# Varying an antibody Fv against a FixJ family response regulator

Our target was a FixJ family two-component response regulator from Paraburkholderia.

Target sequence: MNKQSLASDLMSSRSPSQRQPRASVSGIVWIVDDDESSRLALESLVQSLGYSTETYSLPSDYLAARASHLRTENGVLLSDVRMPGMSGLELLDRLVALGAAPPTIFVSAFPSDALRAQVQSSTAITLLDKPVDAALLKRALGNVGI

Starting Fv, numbered sequentially along each chain: VH: QVQLQESGPGLVKPSETLSLTCTVSGFSVSDSSWHWVRQAPGKGLEWLGVIYTSGSTNYNTPFTSRLTISVDTSKNQFSLKLSSVTAADTAVYYCARGNFGGFAHWGQGTLVTVSS VL: EIVLTQSPDFQSVTPKEKVTITCRASQSVGTNLHWYQQKPDQSPKLLIKHASTLMSGIPSRFSGSGSGTDFTLTINSLEAEDAATYYCQQSNSYPFTFGQGTKLEIK

Every structure and every effect on binding here was predicted by computer, and none was measured.

## 1. VH T53S and VH F100W

We began with two mutations at once. VH T53, in CDR-H2, rested against target Q118. VH F100, in CDR-H3, lay against target V119, Q120, A124, I125 and T126, with backbone hydrogen bonds to Q120 and S122.

With T53S and F100W, the prediction was that the binder might well bind less avidly. The variant had no reliable pose, so we could not separate the two effects. The starting design remained the incumbent, our best so far.

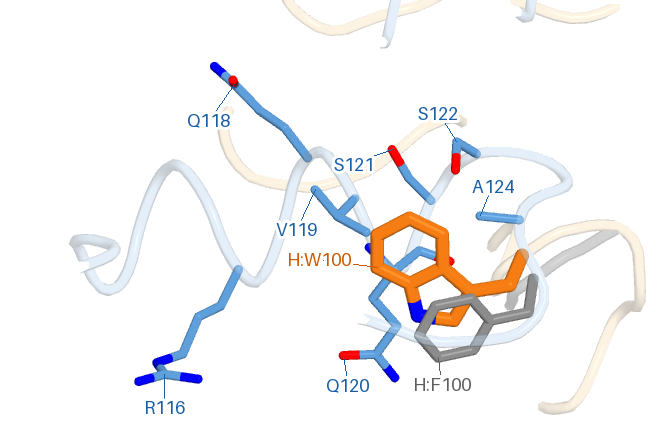
VH F100W laid onto the incumbent's pose near target V119, Q120 and A124, with the old side chain gray, the new one orange and the target's residues blue. These views use one predicted model apiece and draw its polar contacts as dashes; the text goes by what most predictions agree on, which may be fewer bonds.

## 2. VL G30Y

This step put a tyrosine in CDR-L1, where VL G30 had no lasting contact with the target.

With G30Y, the binder was expected to bind less tightly. Its position on the target was uncertain, leaving no contacts to explain the loss, and the incumbent stayed.

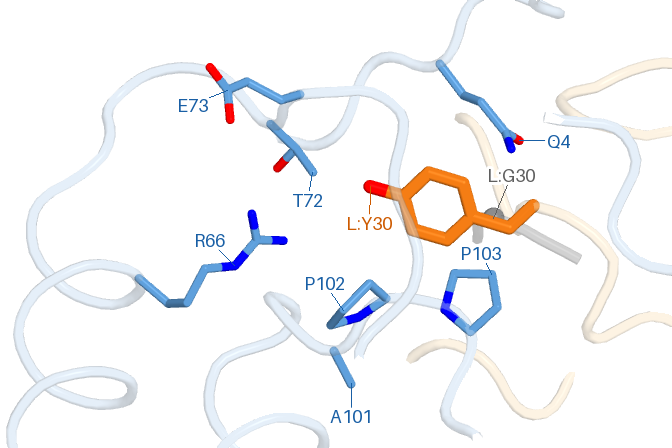
VL G30Y beside target R66, E73, P102 and P103.

## 3. VH Y52L

In CDR-H2, VH Y52 only grazed target D93 and S121. It became leucine.

Y52L yielded a binder predicted to grip the target far more firmly than the incumbent. The leucine settled against D93, on a target helix, and VH S33 gained a hydrogen bond to target S121. Plausibly the smaller side chain fitted where the ring had been awkward, letting its neighbours seat better. This became the incumbent.

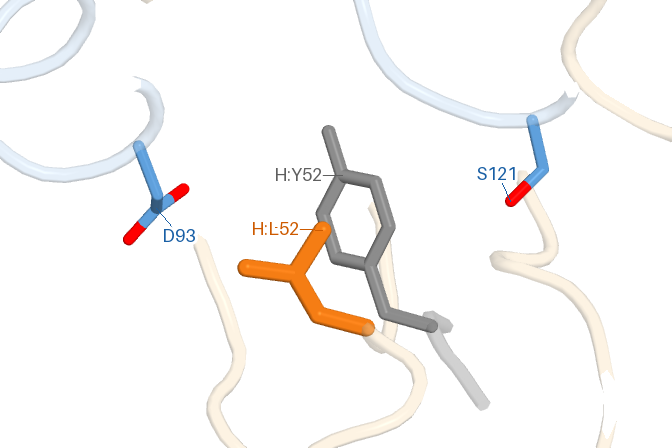
VH Y52L with target D93 and S121.

## 4. VL G30Y

The tyrosine mutation returned, now alongside VH L52. VL G30 still made no steady contact.

In this G30Y variant, predicted recognition of the target improved over the incumbent, and the mutation was carried forward. The ring lay against P103 in a target loop, a common pairing of aromatic and proline. Notice that the same mutation had lost in step 2. Perhaps this contact could help only once the rest of the interface was well seated.

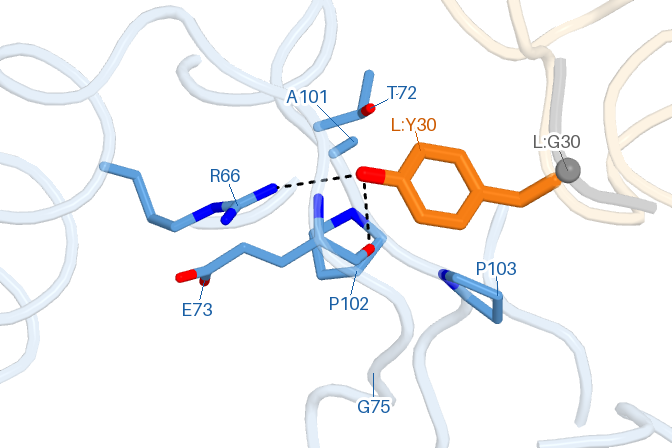
VL G30Y near target R66, A101, P102 and P103.

## 5. VH N99F and VH G101R

Here two CDR-H3 residues grew. VH N99 had brushed target Q120 and S122, while VH G101 shared a backbone hydrogen bond with S122.

Once N99F and G101R were introduced, the Fv became a much weaker binder in the prediction. No dependable pose emerged. Two bulky side chains may have crowded a place where the backbones came close, though neither was tested alone. The incumbent stood.

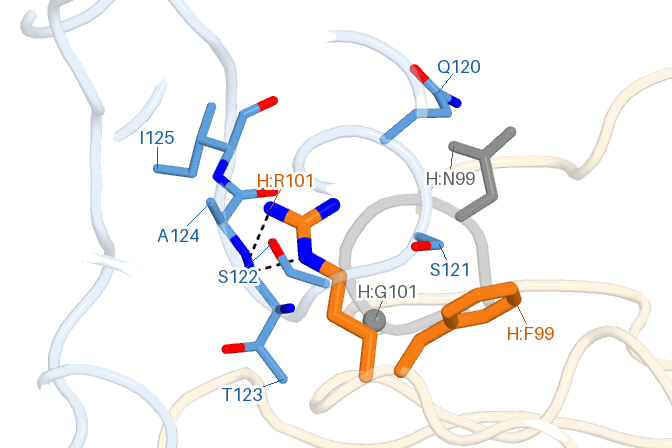
VH N99F and VH G101R beside target Q120 through I125.

## 6. VH F100L

Next, leucine replaced VH F100, which covered target V119, Q120 and A124 through T126, where a helix runs out into a loop.

With F100L, the modelling suggested that the binder might well bind far less avidly. It could not be placed with confidence. Leucine is hydrophobic too, so this patch probably needed the size and flat shape of the phenyl ring. Phenylalanine stayed.

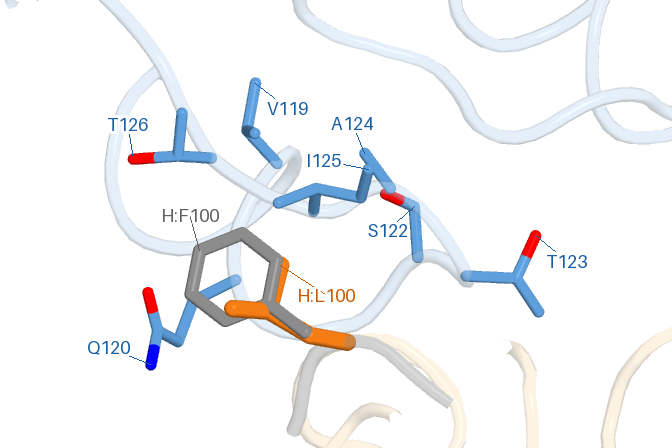
VH F100L among target V119, Q120, A124, I125 and T126.

## 7. VH R97Q and VL Y30H

This step changed both chains. VH R97, in CDR-H3, hydrogen-bonded to target Q120 and the backbone of A117, and VL Y30 leaned on target P103.

With R97Q and Y30H, the binder was expected to bind much less tightly, and both were dropped. There was no trustworthy pose to inspect. Glutamine may have lacked arginine's reach and its several hydrogen-bond donors, but the histidine could also have contributed.

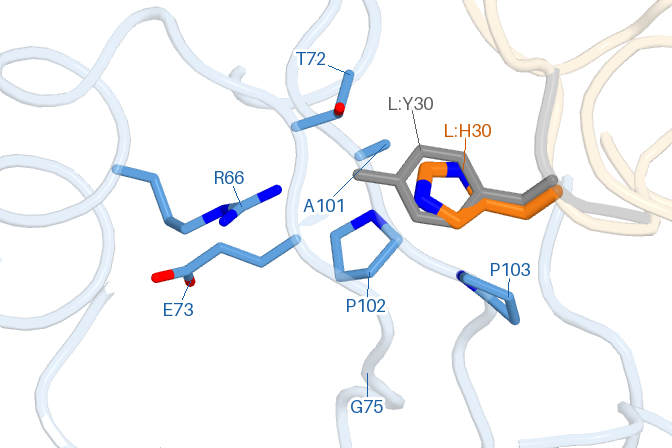
VL Y30H laid onto the incumbent's pose near target R66, P102 and P103.

## 8. VH S33N and VL Y30N

Two asparagines came in together. One replaced VH S33 in CDR-H1, which hydrogen-bonded with target S121, and the other replaced the VL Y30 ring on target P103.

S33N with Y30N yielded a binder computed to grip far less firmly than the incumbent, which was retained. The pose was unresolved. Serine's close approach to S121 might have left no room for a longer side chain, although this pair alone could not tell us.

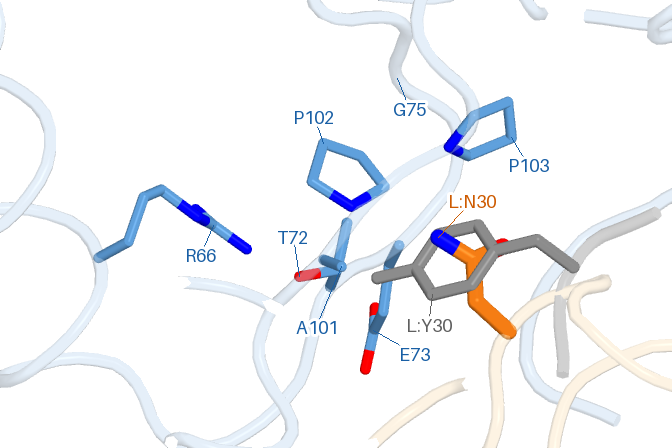
VL Y30N with target R66, A101, P102 and P103.

## 9. VH F100L and VL S93I

Leucine again replaced VH F100 on the patch around target A124 and I125. Isoleucine replaced VL S93, in CDR-L3, which lightly touched target V96 and G99.

In this variant, modelled recognition was far poorer than in the incumbent, and no firm pose appeared. F100L alone had been enough for a large loss, so we learned only that S93I did not rescue it. Neither was kept.

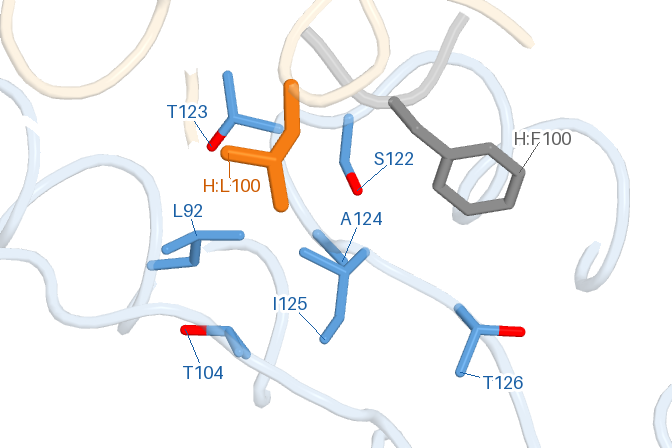
VH F100L laid onto the incumbent's pose near target L92, T104 and S122 through T126.

## 10. VH R97S

Now VH R97 changed by itself, to serine. Recall its hydrogen bonds to target Q120 and the A117 backbone.

Once R97S was introduced, the Fv was predicted to become a far weaker binder. Serine made no stable contact, and VH D31 also lost its packing against target A114. The long arginine apparently helped hold this target helix against VH, which would fit step 7 too. Arginine stayed.

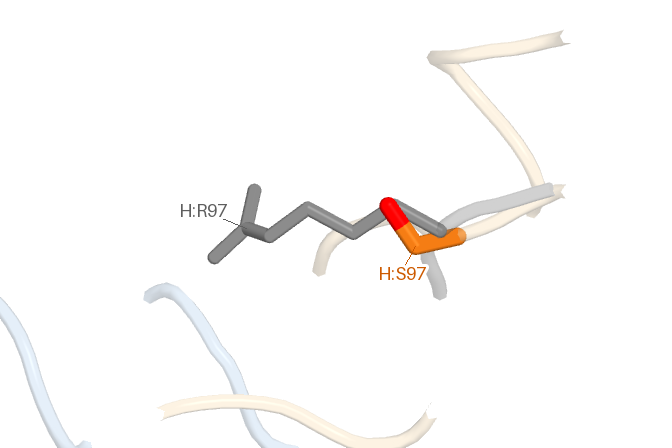
VH R97S, with the incumbent laid onto the variant's pose.

## 11. VL Y30H and VL S91N

Both mutations here were in VL. Y30 sat against target P103, while VL S91, in CDR-L3, just reached target V96 and T123.

With Y30H and S91N, the prediction was that the binder might well bind much less avidly. Without a credible pose, we had no contacts to say which mutation mattered. The incumbent was unchanged.

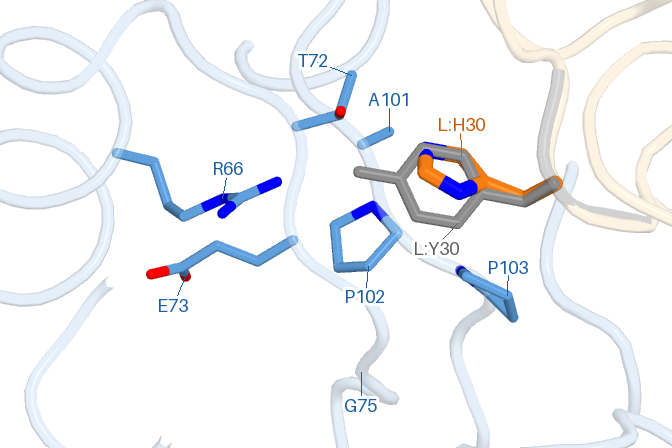
VL Y30H laid onto the incumbent's pose beside target E73, A101 and P103.

## 12. VL Y30N

This time asparagine alone replaced VL Y30, the ring lying on target P103.

With Y30N, the binder was expected to bind about as tightly, and the incumbent kept its tyrosine. Asparagine still contacted P103 and added a hydrogen bond to the backbone of target A101, perhaps making up for its smaller surface. So a ring was not essential here, and VH S33N became the likelier cause of the loss in step 8.

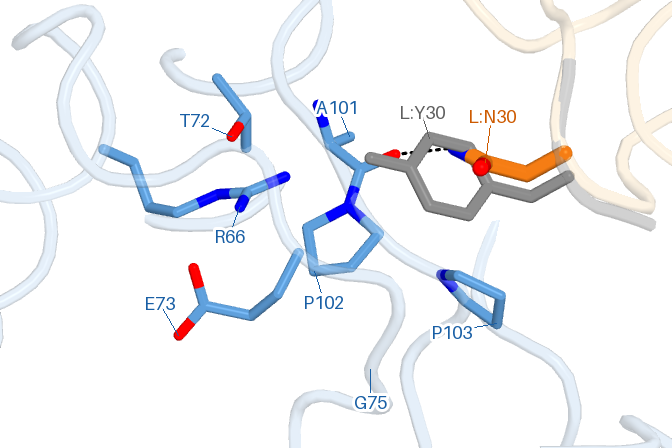
VL Y30N beside target A101, P102 and P103.

## 13. VL S91N

Next came S91N by itself, at the VL position that skimmed target V96 and T123.

S91N yielded a binder modelled to grip much less firmly than the incumbent, so serine stayed. No convincing pose was found, but we might infer that the space was too small for an amide. This mutation was enough to account for step 11, leaving the effect of VL Y30H unknown. A light contact, then, did not mean a position was free to change.

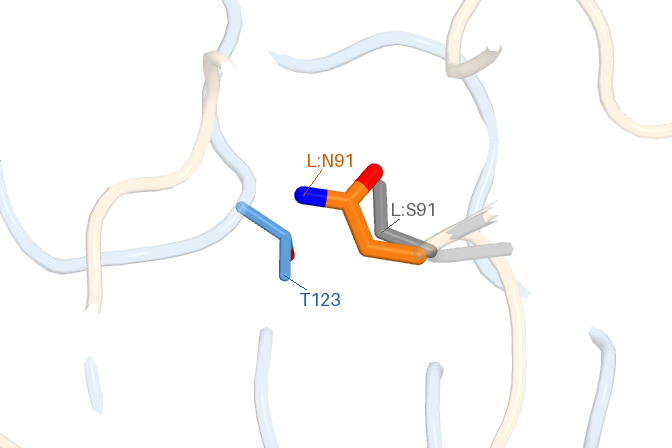
VL S91N laid onto the incumbent's pose next to target T123.

## 14. VH D31T and VH G101Y

Threonine replaced VH D31, in CDR-H1, which touched target A114 and shared a backbone hydrogen bond with Q118. Tyrosine replaced VH G101, the backbone partner of target S122.

In this variant, predicted recognition was far poorer than in the incumbent, and the pair was discarded. The Fv took a different pose. VH T31 grazed target K138 and G142, while VH Y101 met target N74, P103, V144 and I146 and hydrogen-bonded to the G75 backbone. As in step 5, a large replacement for glycine may not have fitted the original site, though neither step isolated it.

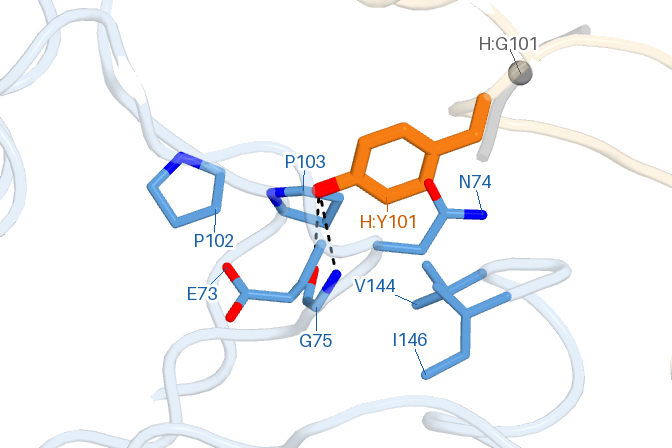
VH G101Y near target N74, G75, P103, V144 and I146, with the incumbent laid onto the variant's pose.

## 15. VH D31Y and VL Y94F

VH D31, beside target A114 and Q118, now became tyrosine. In CDR-L3, phenylalanine replaced VL Y94, which lay against target D93, V96 and A97 and hydrogen-bonded to D93.

Once D31Y and Y94F were introduced, the Fv became a weaker binder by computation, and the incumbent held. VH Y31 kept the old contacts and added packing against target Q118. VL F94 stayed on target V96 and A97, with a backbone hydrogen bond to V96, but lost D93. VH R97 also lost its bond to target Q120. The missing polar contacts probably outweighed the gains, but either mutation could have been responsible.

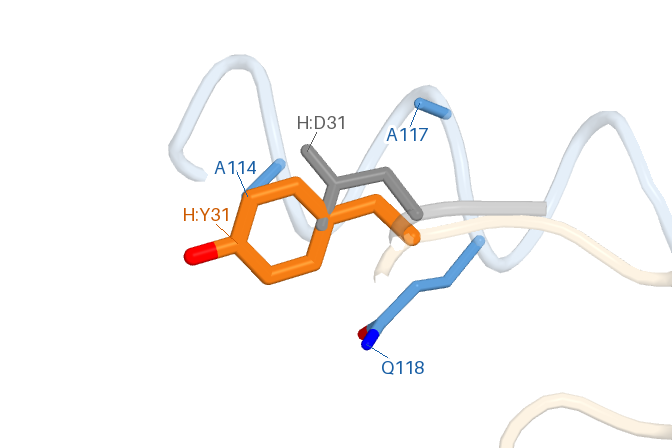
VH D31Y with target A114, A117 and Q118.

## 16. VH G98L and VL F96Q

Leucine replaced VH G98, in CDR-H3, which scarcely reached target Q120 and S121. Glutamine replaced VL F96, in CDR-L3, which pressed against target T123.

With G98L and F96Q, the modelling indicated that the binder might well bind far more avidly, and this became the incumbent. VH L98 and VH R97 now both packed against target S121, VH N99 against target Q120, and VH F100 reached target L127. VL Q96 only brushed target T123, and two hydrogen bonds to the target's backbone went, from VH S33 to S121 and from VH F100 to S122. Adding bulk to one loop while trimming its neighbour may have let CDR-H3 settle more closely, but the credit belonged to the pair.

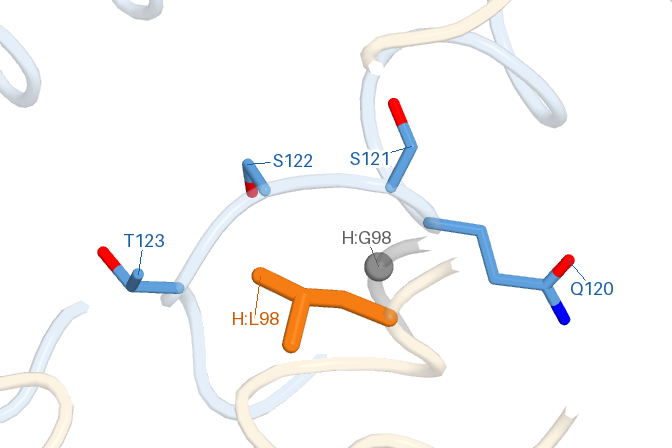
VH G98L beside target Q120, S121, S122 and T123.

## What the predictions favored

The best design overall came from step 16. It carried VH Y52L, VH G98L, VL G30Y and VL F96Q, and it was predicted to bind far better than the start, with a confidently modelled interface.

Final sequence: VH: QVQLQESGPGLVKPSETLSLTCTVSGFSVSDSSWHWVRQAPGKGLEWLGVILTSGSTNYNTPFTSRLTISVDTSKNQFSLKLSSVTAADTAVYYCARLNFGGFAHWGQGTLVTVSS VL: EIVLTQSPDFQSVTPKEKVTITCRASQSVYTNLHWYQQKPDQSPKLLIKHASTLMSGIPSRFSGSGSGTDFTLTINSLEAEDAATYYCQQSNSYPQTFGQGTKLEIK

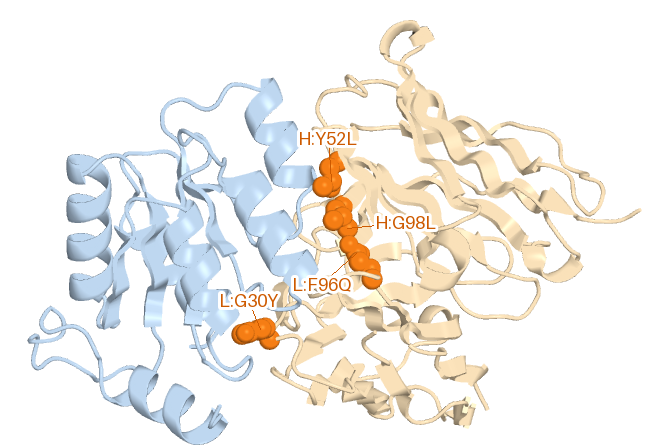
The whole final complex, with the target pale blue, the binder pale orange and the side chains that differ from the start as orange spheres.

So what did this target want? The predictions favored a close fit of CDR-H3 along target A117 through L127. That meant phenylalanine at VH 100 for broad packing and arginine at VH 97 for long-reaching hydrogen bonds. It also meant leucine at VH 98 paired with glutamine at VL 96, and probably glycine at VH 101.

Around that core, they favored a compact leucine at VH 52 against target D93, and small serines at VL 91 and probably VH 33. Tyrosine at VL 94 offered D93 a hydroxyl, though its value was never isolated. At VL 30, tyrosine or asparagine served against target P103 once VH L52 was present.

The predictions argued against shortening VH R97, swapping VH F100 for leucine or enlarging VL S91 to asparagine. Less certainly, because these came only in pairs, they also argued against tryptophan at VH 100, asparagine at VH 33 and bulky side chains at VH 101.